User: The target is part of human cadherin-23: TKAEYTAGVATDAKVGSELIQVLALDADIGNNSLVFYSILAIHYFRALANDSEDVGQVFTMGSMDGILRTFDLFMAYSPGYFVVDIVARDLAGHNDTAIIGIYILRDDQRVKIVINEIPDRVRGFEEEF
The starting minibinder is: QRRIEYEFPMPNADSDEEEEFLARAAGRQLAFYARQGMSASEEEEVWRRLQEPFAEERRRRAQ

Structure prediction before any mutation:
Amino acid sequence: TKAEYTAGVATDAKVGSELIQVLALDADIGNNSLVFYSILAIHYFRALANDSEDVGQVFTMGSMDGILRTFDLFMAYSPGYFVVDIVARDLAGHNDTAIIGIYILRDDQRVKIVINEIPDRVRGFEEEF
Amino acid sequence: QRRIEYEFPMPNADSDEEEEFLARAAGRQLAFYARQGMSASEEEEVWRRLQEPFAEERRRRAQ
Repeated sequence: TKAEYTAGVATDAKVGSELIQVLALDADIGNNSLVFYSILAIHYFRALANDSEDVGQVFTMGSMDGILRTFDLFMAYSPGYFVVDIVARDLAGHNDTAIIGIYILRDDQRVKIVINEIPDRVRGFEEEF
Repeated sequence: QRRIEYEFPMPNADSDEEEEFLARAAGRQLAFYARQGMSASEEEEVWRRLQEPFAEERRRRAQ
């Protein structure tokens, strides 16, 4: 099963900025401790277009840590998004693939939504005394 | 009191096309978080909180 990741990138994010980490992955990859990551392809989609455009190396992938980082600035690509095909390989010969969707956003188009979860109902039991 | 942060596209758009792009991006971002274990109640709450900014942006642009 192909894992799918999604994150945003600011148009002016500093080159080398960390975007997202592909974790050692789902159950199909081996359980040894050494996994190597690489980019297979980068596809760019302008705005609402259905057709991709070829682009150069606009991201890098940390081979040992699975961290996707910027390698370019993105003002010229906004609005739009990338689909990045990733492969993870272990020393046992297993491999797996993932895709990362990266949306290009201006800084004023990014928001954090914070959720505070309600504590476990165990404390409700305490109130019966 | 687990604090969970979810980053989303916000609809500060210069055009109707850009607003549609941002709305699609927000939906895809929500789908990703849901696959990562977001509960149904968290998903509903996040979706509700996303709706107001998009509604406000449409009103702002209509003026």
Where do they meet?

Reply: The binder's strand pairs with the target's backbone from Gln109 to Glu117. Its first helix covers target Tyr103 and Thr6, and its second lies over target Ile113 and Ile115. All structures and effects here are computed, not measured, with outcomes based on how a predicted interface scores.

User: What do Ile4→Val, Arg24→Glu and Arg49→Gln do to the binder?

Reply: The variant ranks about the same. Val4 keeps the backbone pairing, Glu24 lets go of target Leu48, and Gln49 stays against target Ile113 but loses the hydrogen bond to Val114. Those lost contacts appear dispensable.

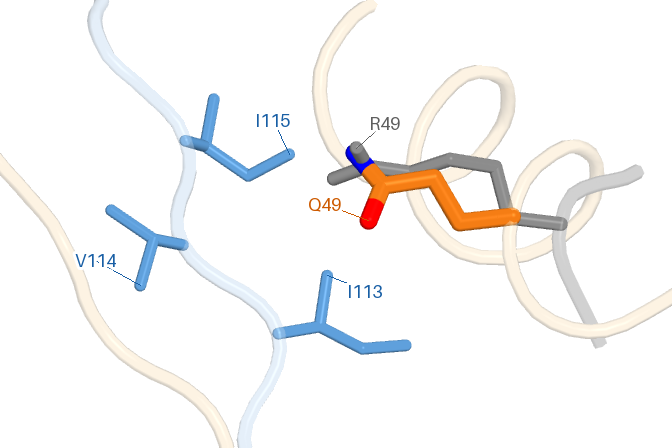
Arg49→Gln near target Ile113, Val114 and Ile115, with the old side chain gray, the new orange and target residues blue. Each close-up shows one of several predicted models, with close polar atoms joined by dashes; the discussion ignores those that don't recur across predictions.

User: And Tyr6→Glu, in the strand?

Reply: It ranks worse. The backbone bond to target Ile113 survives, but packing against Ile115 goes. A charged carboxylate probably suits that hydrophobic surface less than a ring does.

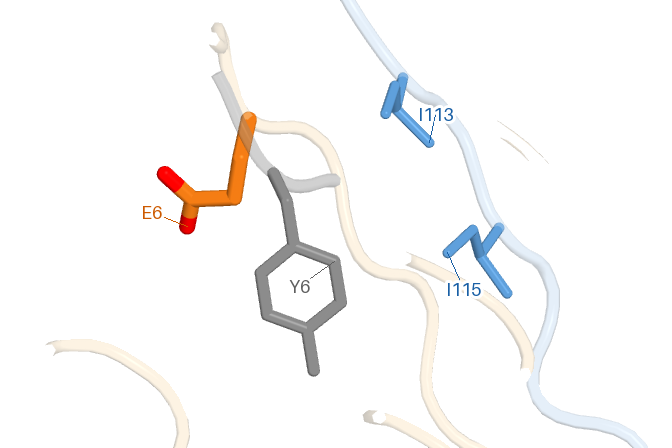
Tyr6→Glu beside target Ile113 and Ile115.

User: What about Tyr6→Phe with Met10→Lys?

Reply: The ranking holds steady. Phe6 covers target Ile115 as tyrosine does, suggesting the hydroxyl is unnecessary. In the loop, Lys10 keeps the backbone bond to target Gln109 and also touches Asp108 and Arg110.

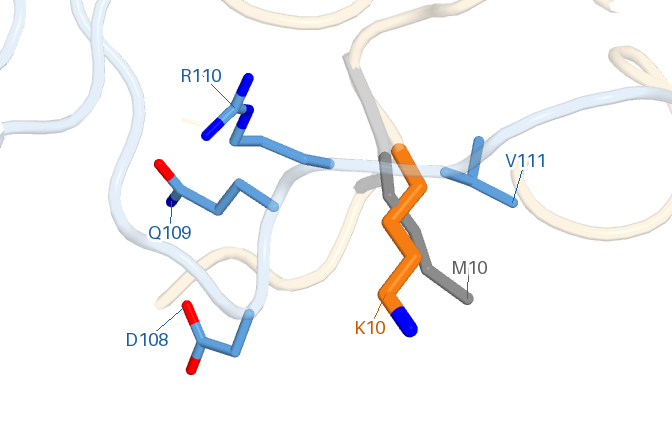
Met10→Lys with target Asp108, Gln109, Arg110 and Val111.

User: Suppose Ile4→Val, Tyr6→Phe and Arg49→Gln come together?

Reply: This ranks level with the start, which remains the parent sequence. Strand pairing and the ring against target Ile115 persist, perhaps explaining why losing the bond to target Val114 is tolerated.

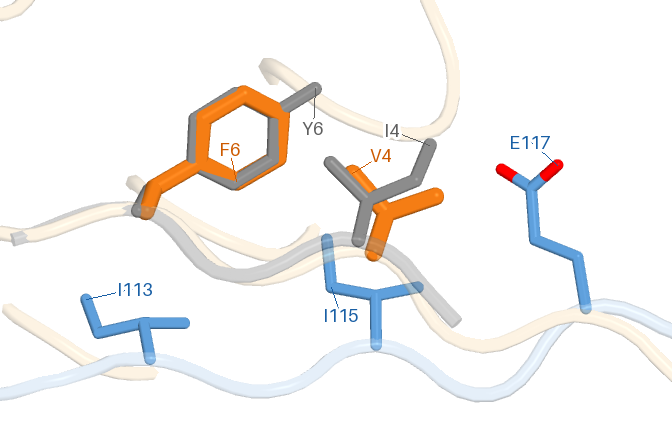
Tyr6→Phe and Ile4→Val near target Ile113, Ile115 and Glu117.

User: How does Ile4→Val fare with Phe8→Met?

Reply: It ranks better and becomes the parent sequence. Both strand positions keep their backbone bonds, while Val4 loses contact with target Glu117 and Met8, in this prediction, with target Ile113. The contacts don't explain the gain, and neither substitution is isolated.

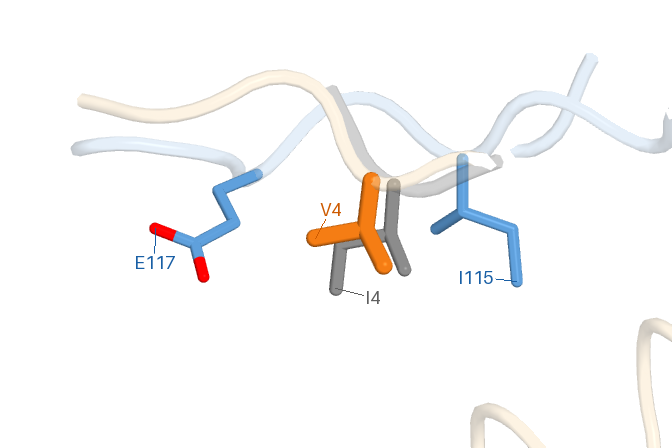
Ile4→Val beside target Ile115 and Glu117.

User: What does Leu50→Ile do in the second helix?

Reply: There is no real change in rank, so Leu50 stays. Leucine rests against target Ile113, whereas isoleucine only grazes it, apparently at little cost.

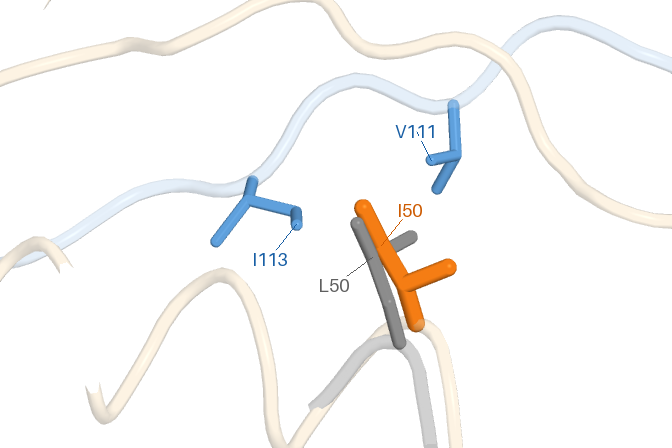
Leu50→Ile near target Val111 and Ile113.

User: And Glu17→Trp in the first helix?

Reply: That ranks far worse. Glu17 lies against target Leu48, but with tryptophan the binder cannot be placed reliably. The bulky ring may not fit beside that target loop.

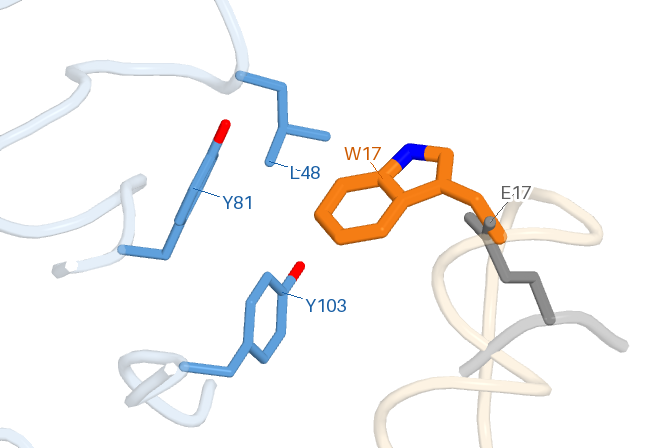
Glu17→Trp with target Leu48, Tyr81 and Tyr103, the old binder overlaid on the new pose.

User: What about Val4→Ile, Glu18→Ser and Phe21→Val?

Reply: The variant ranks far worse, and its placement is uncertain. In the parent sequence, Glu18 forms a salt bridge with target Arg106 and a hydrogen bond with Gln109. Binder Phe21 nestles among target Ala47, Pro79, Gly80, Tyr81 and Tyr103. Shortening both helix residues plausibly removes anchors, though their effects can't be separated.

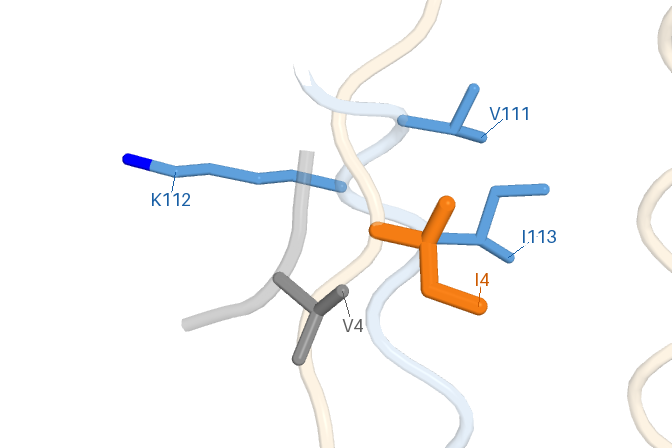
Val4→Ile with target Val111, Lys112 and Ile113, the old binder overlaid on the new pose.

User: How does Pro53→Met fare?

Reply: It ranks better and is carried forward. Pro53 has no lasting contact with the target, while Met53 reaches from the second helix to target Val111 and Ile113. Its flexible, nonpolar chain probably covers these hydrophobic residues, and removing proline may also steady the helix.

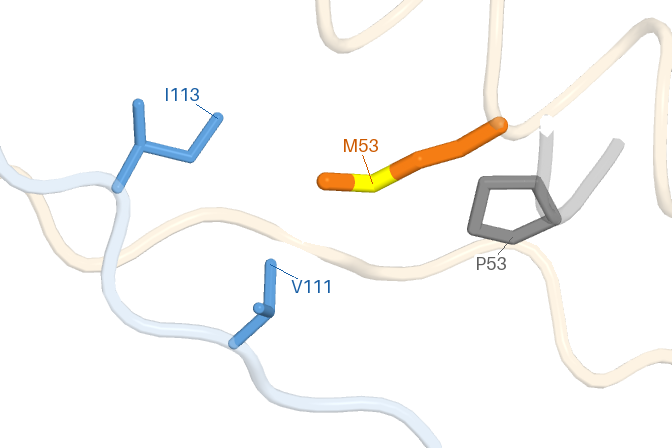
Pro53→Met beside target Val111 and Ile113.

User: And Asp14→Leu with Phe32→Met?

Reply: Together they rank far worse, leaving no dependable arrangement. Loop residue Asp14 sits at the edge of contact with target Arg106, and Phe32, in the first helix, lies against target Glu4, Tyr5, Thr6 and Ile20. Losing the charge, the broad ring or both could be responsible.

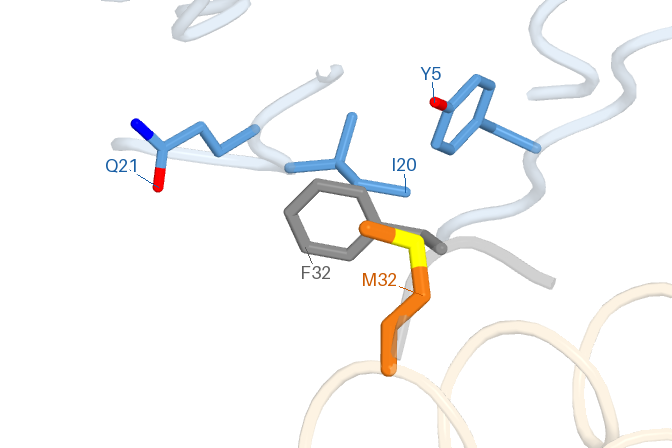
Phe32→Met with target Tyr5, Ile20 and Gln21, the old binder overlaid on the new pose.

User: What happens with Arg2→Trp, Glu5→Trp and Glu7→Asp along the strand?

Reply: This variant ranks far worse too, with no trustworthy pose. In the parent sequence, Arg2 pairs with the backbone of target Glu117, while Glu5 and Glu7 form salt bridges with target Lys112 and Arg110. Removing one acid, shortening the other and adding large rings may disrupt that match.

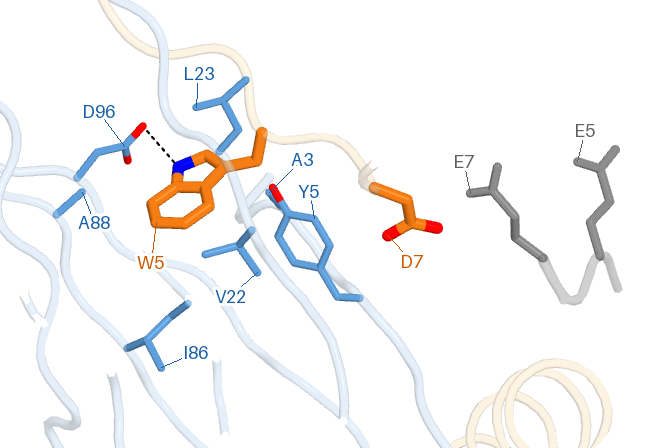
Glu5→Trp and Glu7→Asp with target Tyr5, Val22, Leu23 and Ile86, the old binder overlaid on the new pose.

User: What about Tyr6→Phe, Met10→Gly and Glu42→Gln?

Reply: The trio ranks better and enters the parent sequence. Phe6 still covers target Ile115, and Gly10 gives up side-chain packing but keeps the backbone bond to target Gln109. In the second helix, Gln42 replaces an acid close to target Glu117 with an amide that hydrogen-bonds to it and also touches target Ile115. Relieved repulsion is plausible, but no single substitution can take the credit.

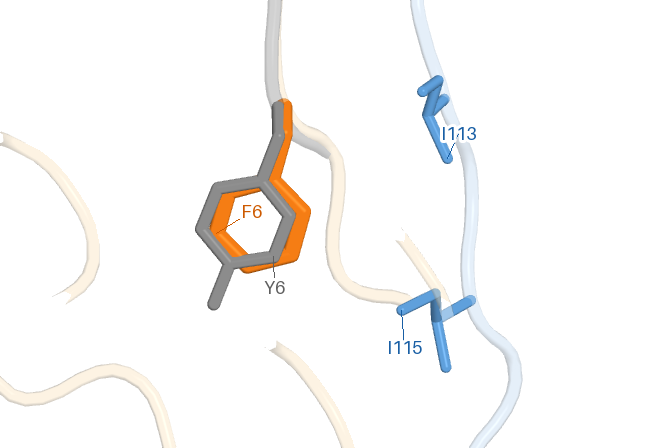
Tyr6→Phe beside target Ile113 and Ile115.

User: And Met8→Phe, Asp14→Glu and Gln42→Glu?

Reply: That combination ranks worse. Met8 now touches target Ile113, and Phe8 does likewise. Glu14 loses the salt bridge that Asp14 makes here with target Arg106, and Glu42 loses the hydrogen bond to target Glu117. Either polar loss could matter.

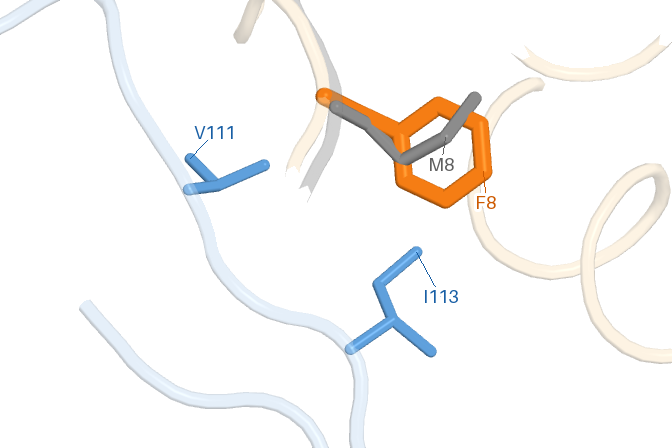
Met8→Phe near target Val111 and Ile113.

User: What does Met53→Pro do by itself?

Reply: It ranks far worse. The methionine covering target Val111 and Ile113 is gone, and the binder's position becomes uncertain. This supports a role for that packing, an uninterrupted helix or both.

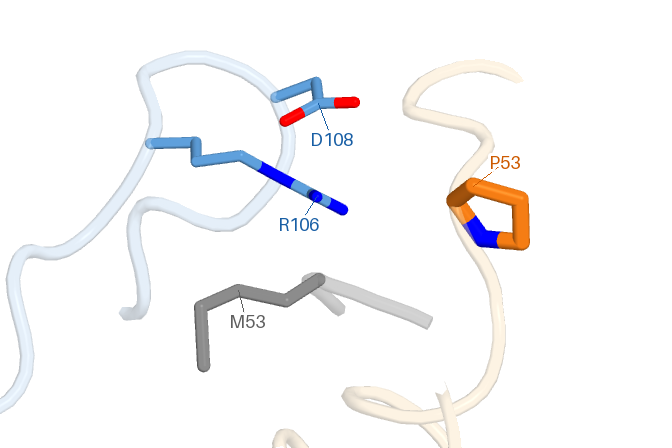
Met53→Pro with target Arg106 and Asp108, the old binder overlaid on the new pose.

User: How about Asn12→Tyr, Arg28→Tyr and Arg49→Ile?

Reply: The rank barely moves, and the parent sequence stays. Hydrogen bonds to target Asp108, Tyr103 and Val114, respectively, disappear. Possibly in compensation, Tyr12 adds a backbone hydrogen bond to target Arg106, and binder Gln29 bonds to target Tyr103.

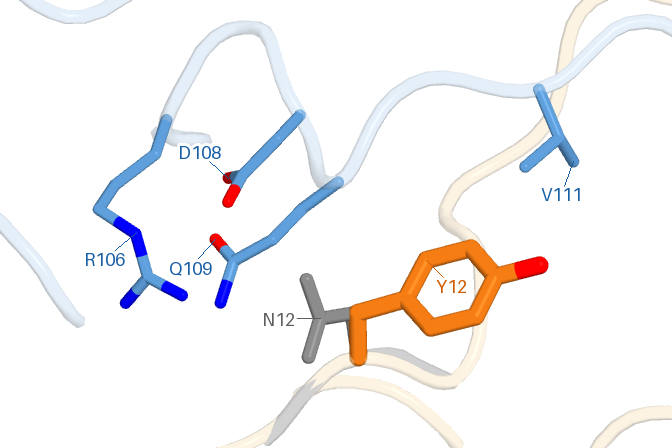
Asn12→Tyr among target Arg106, Asp108, Gln109 and Val111.

User: And Val4→Ile, Met8→Phe and Gln42→Glu?

Reply: This variant ranks about even and is not kept. Ile4 adds packing against target Ile115, Phe8 retains contact with target Ile113, and Glu42 again puts like charge near target Glu117. Since the variant with Asp14→Glu in place of Val4→Ile ranks worse, aspartate's length may matter, or Ile4 may offset a loss.

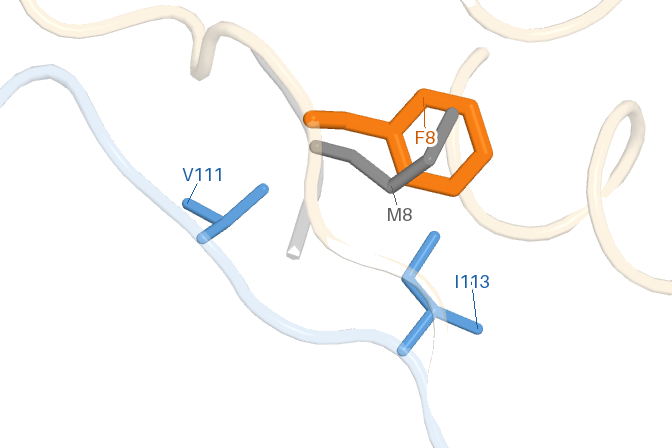
Met8→Phe beside target Val111 and Ile113.

User: Which design ranks best overall?

Reply: The one carrying Ile4→Val, Tyr6→Phe, Phe8→Met, Met10→Gly, Glu42→Gln and Pro53→Met. It ranks far better than the start, with a confidently predicted interface: QRRVEFEMPGPNADSDEEEEFLARAAGRQLAFYARQGMSASQEEEVWRRLQEMFAEERRRRAQ

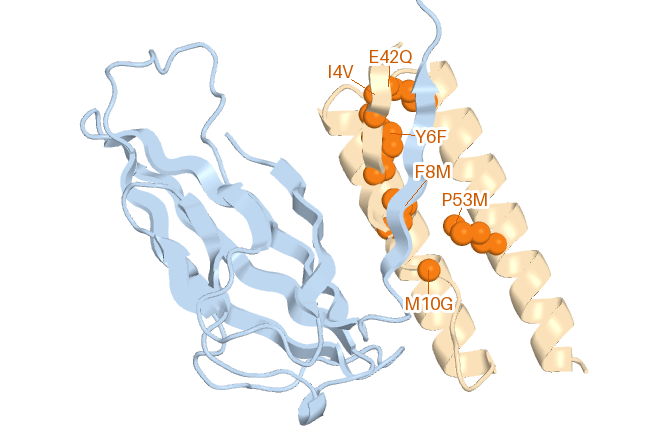
The final complex, with the target pale blue, the binder pale orange and substituted side chains as orange spheres.

User: What does this target want from a binder?

Reply: The predictions favor backbone pairing through binder positions 2, 4, 6, 8 and 10, with nonpolar cover over target Val111, Ile113 and Ile115. The clearest cases are an aromatic ring at binder position 6 and methionine at 53.

Less directly, they favor keeping Phe21 and Phe32 as helix anchors, Glu5 and Glu7 opposite target Lys112 and Arg110, Asp14 and Glu18 near target Arg106, and perhaps neutral Gln42 beside target Glu117. Binder positions 4, 8, 10, 49 and 50 tolerate some variation.

They argue against glutamate at binder position 6, tryptophan at 17, proline at 53, and combinations that strip away the anchoring rings and paired acids.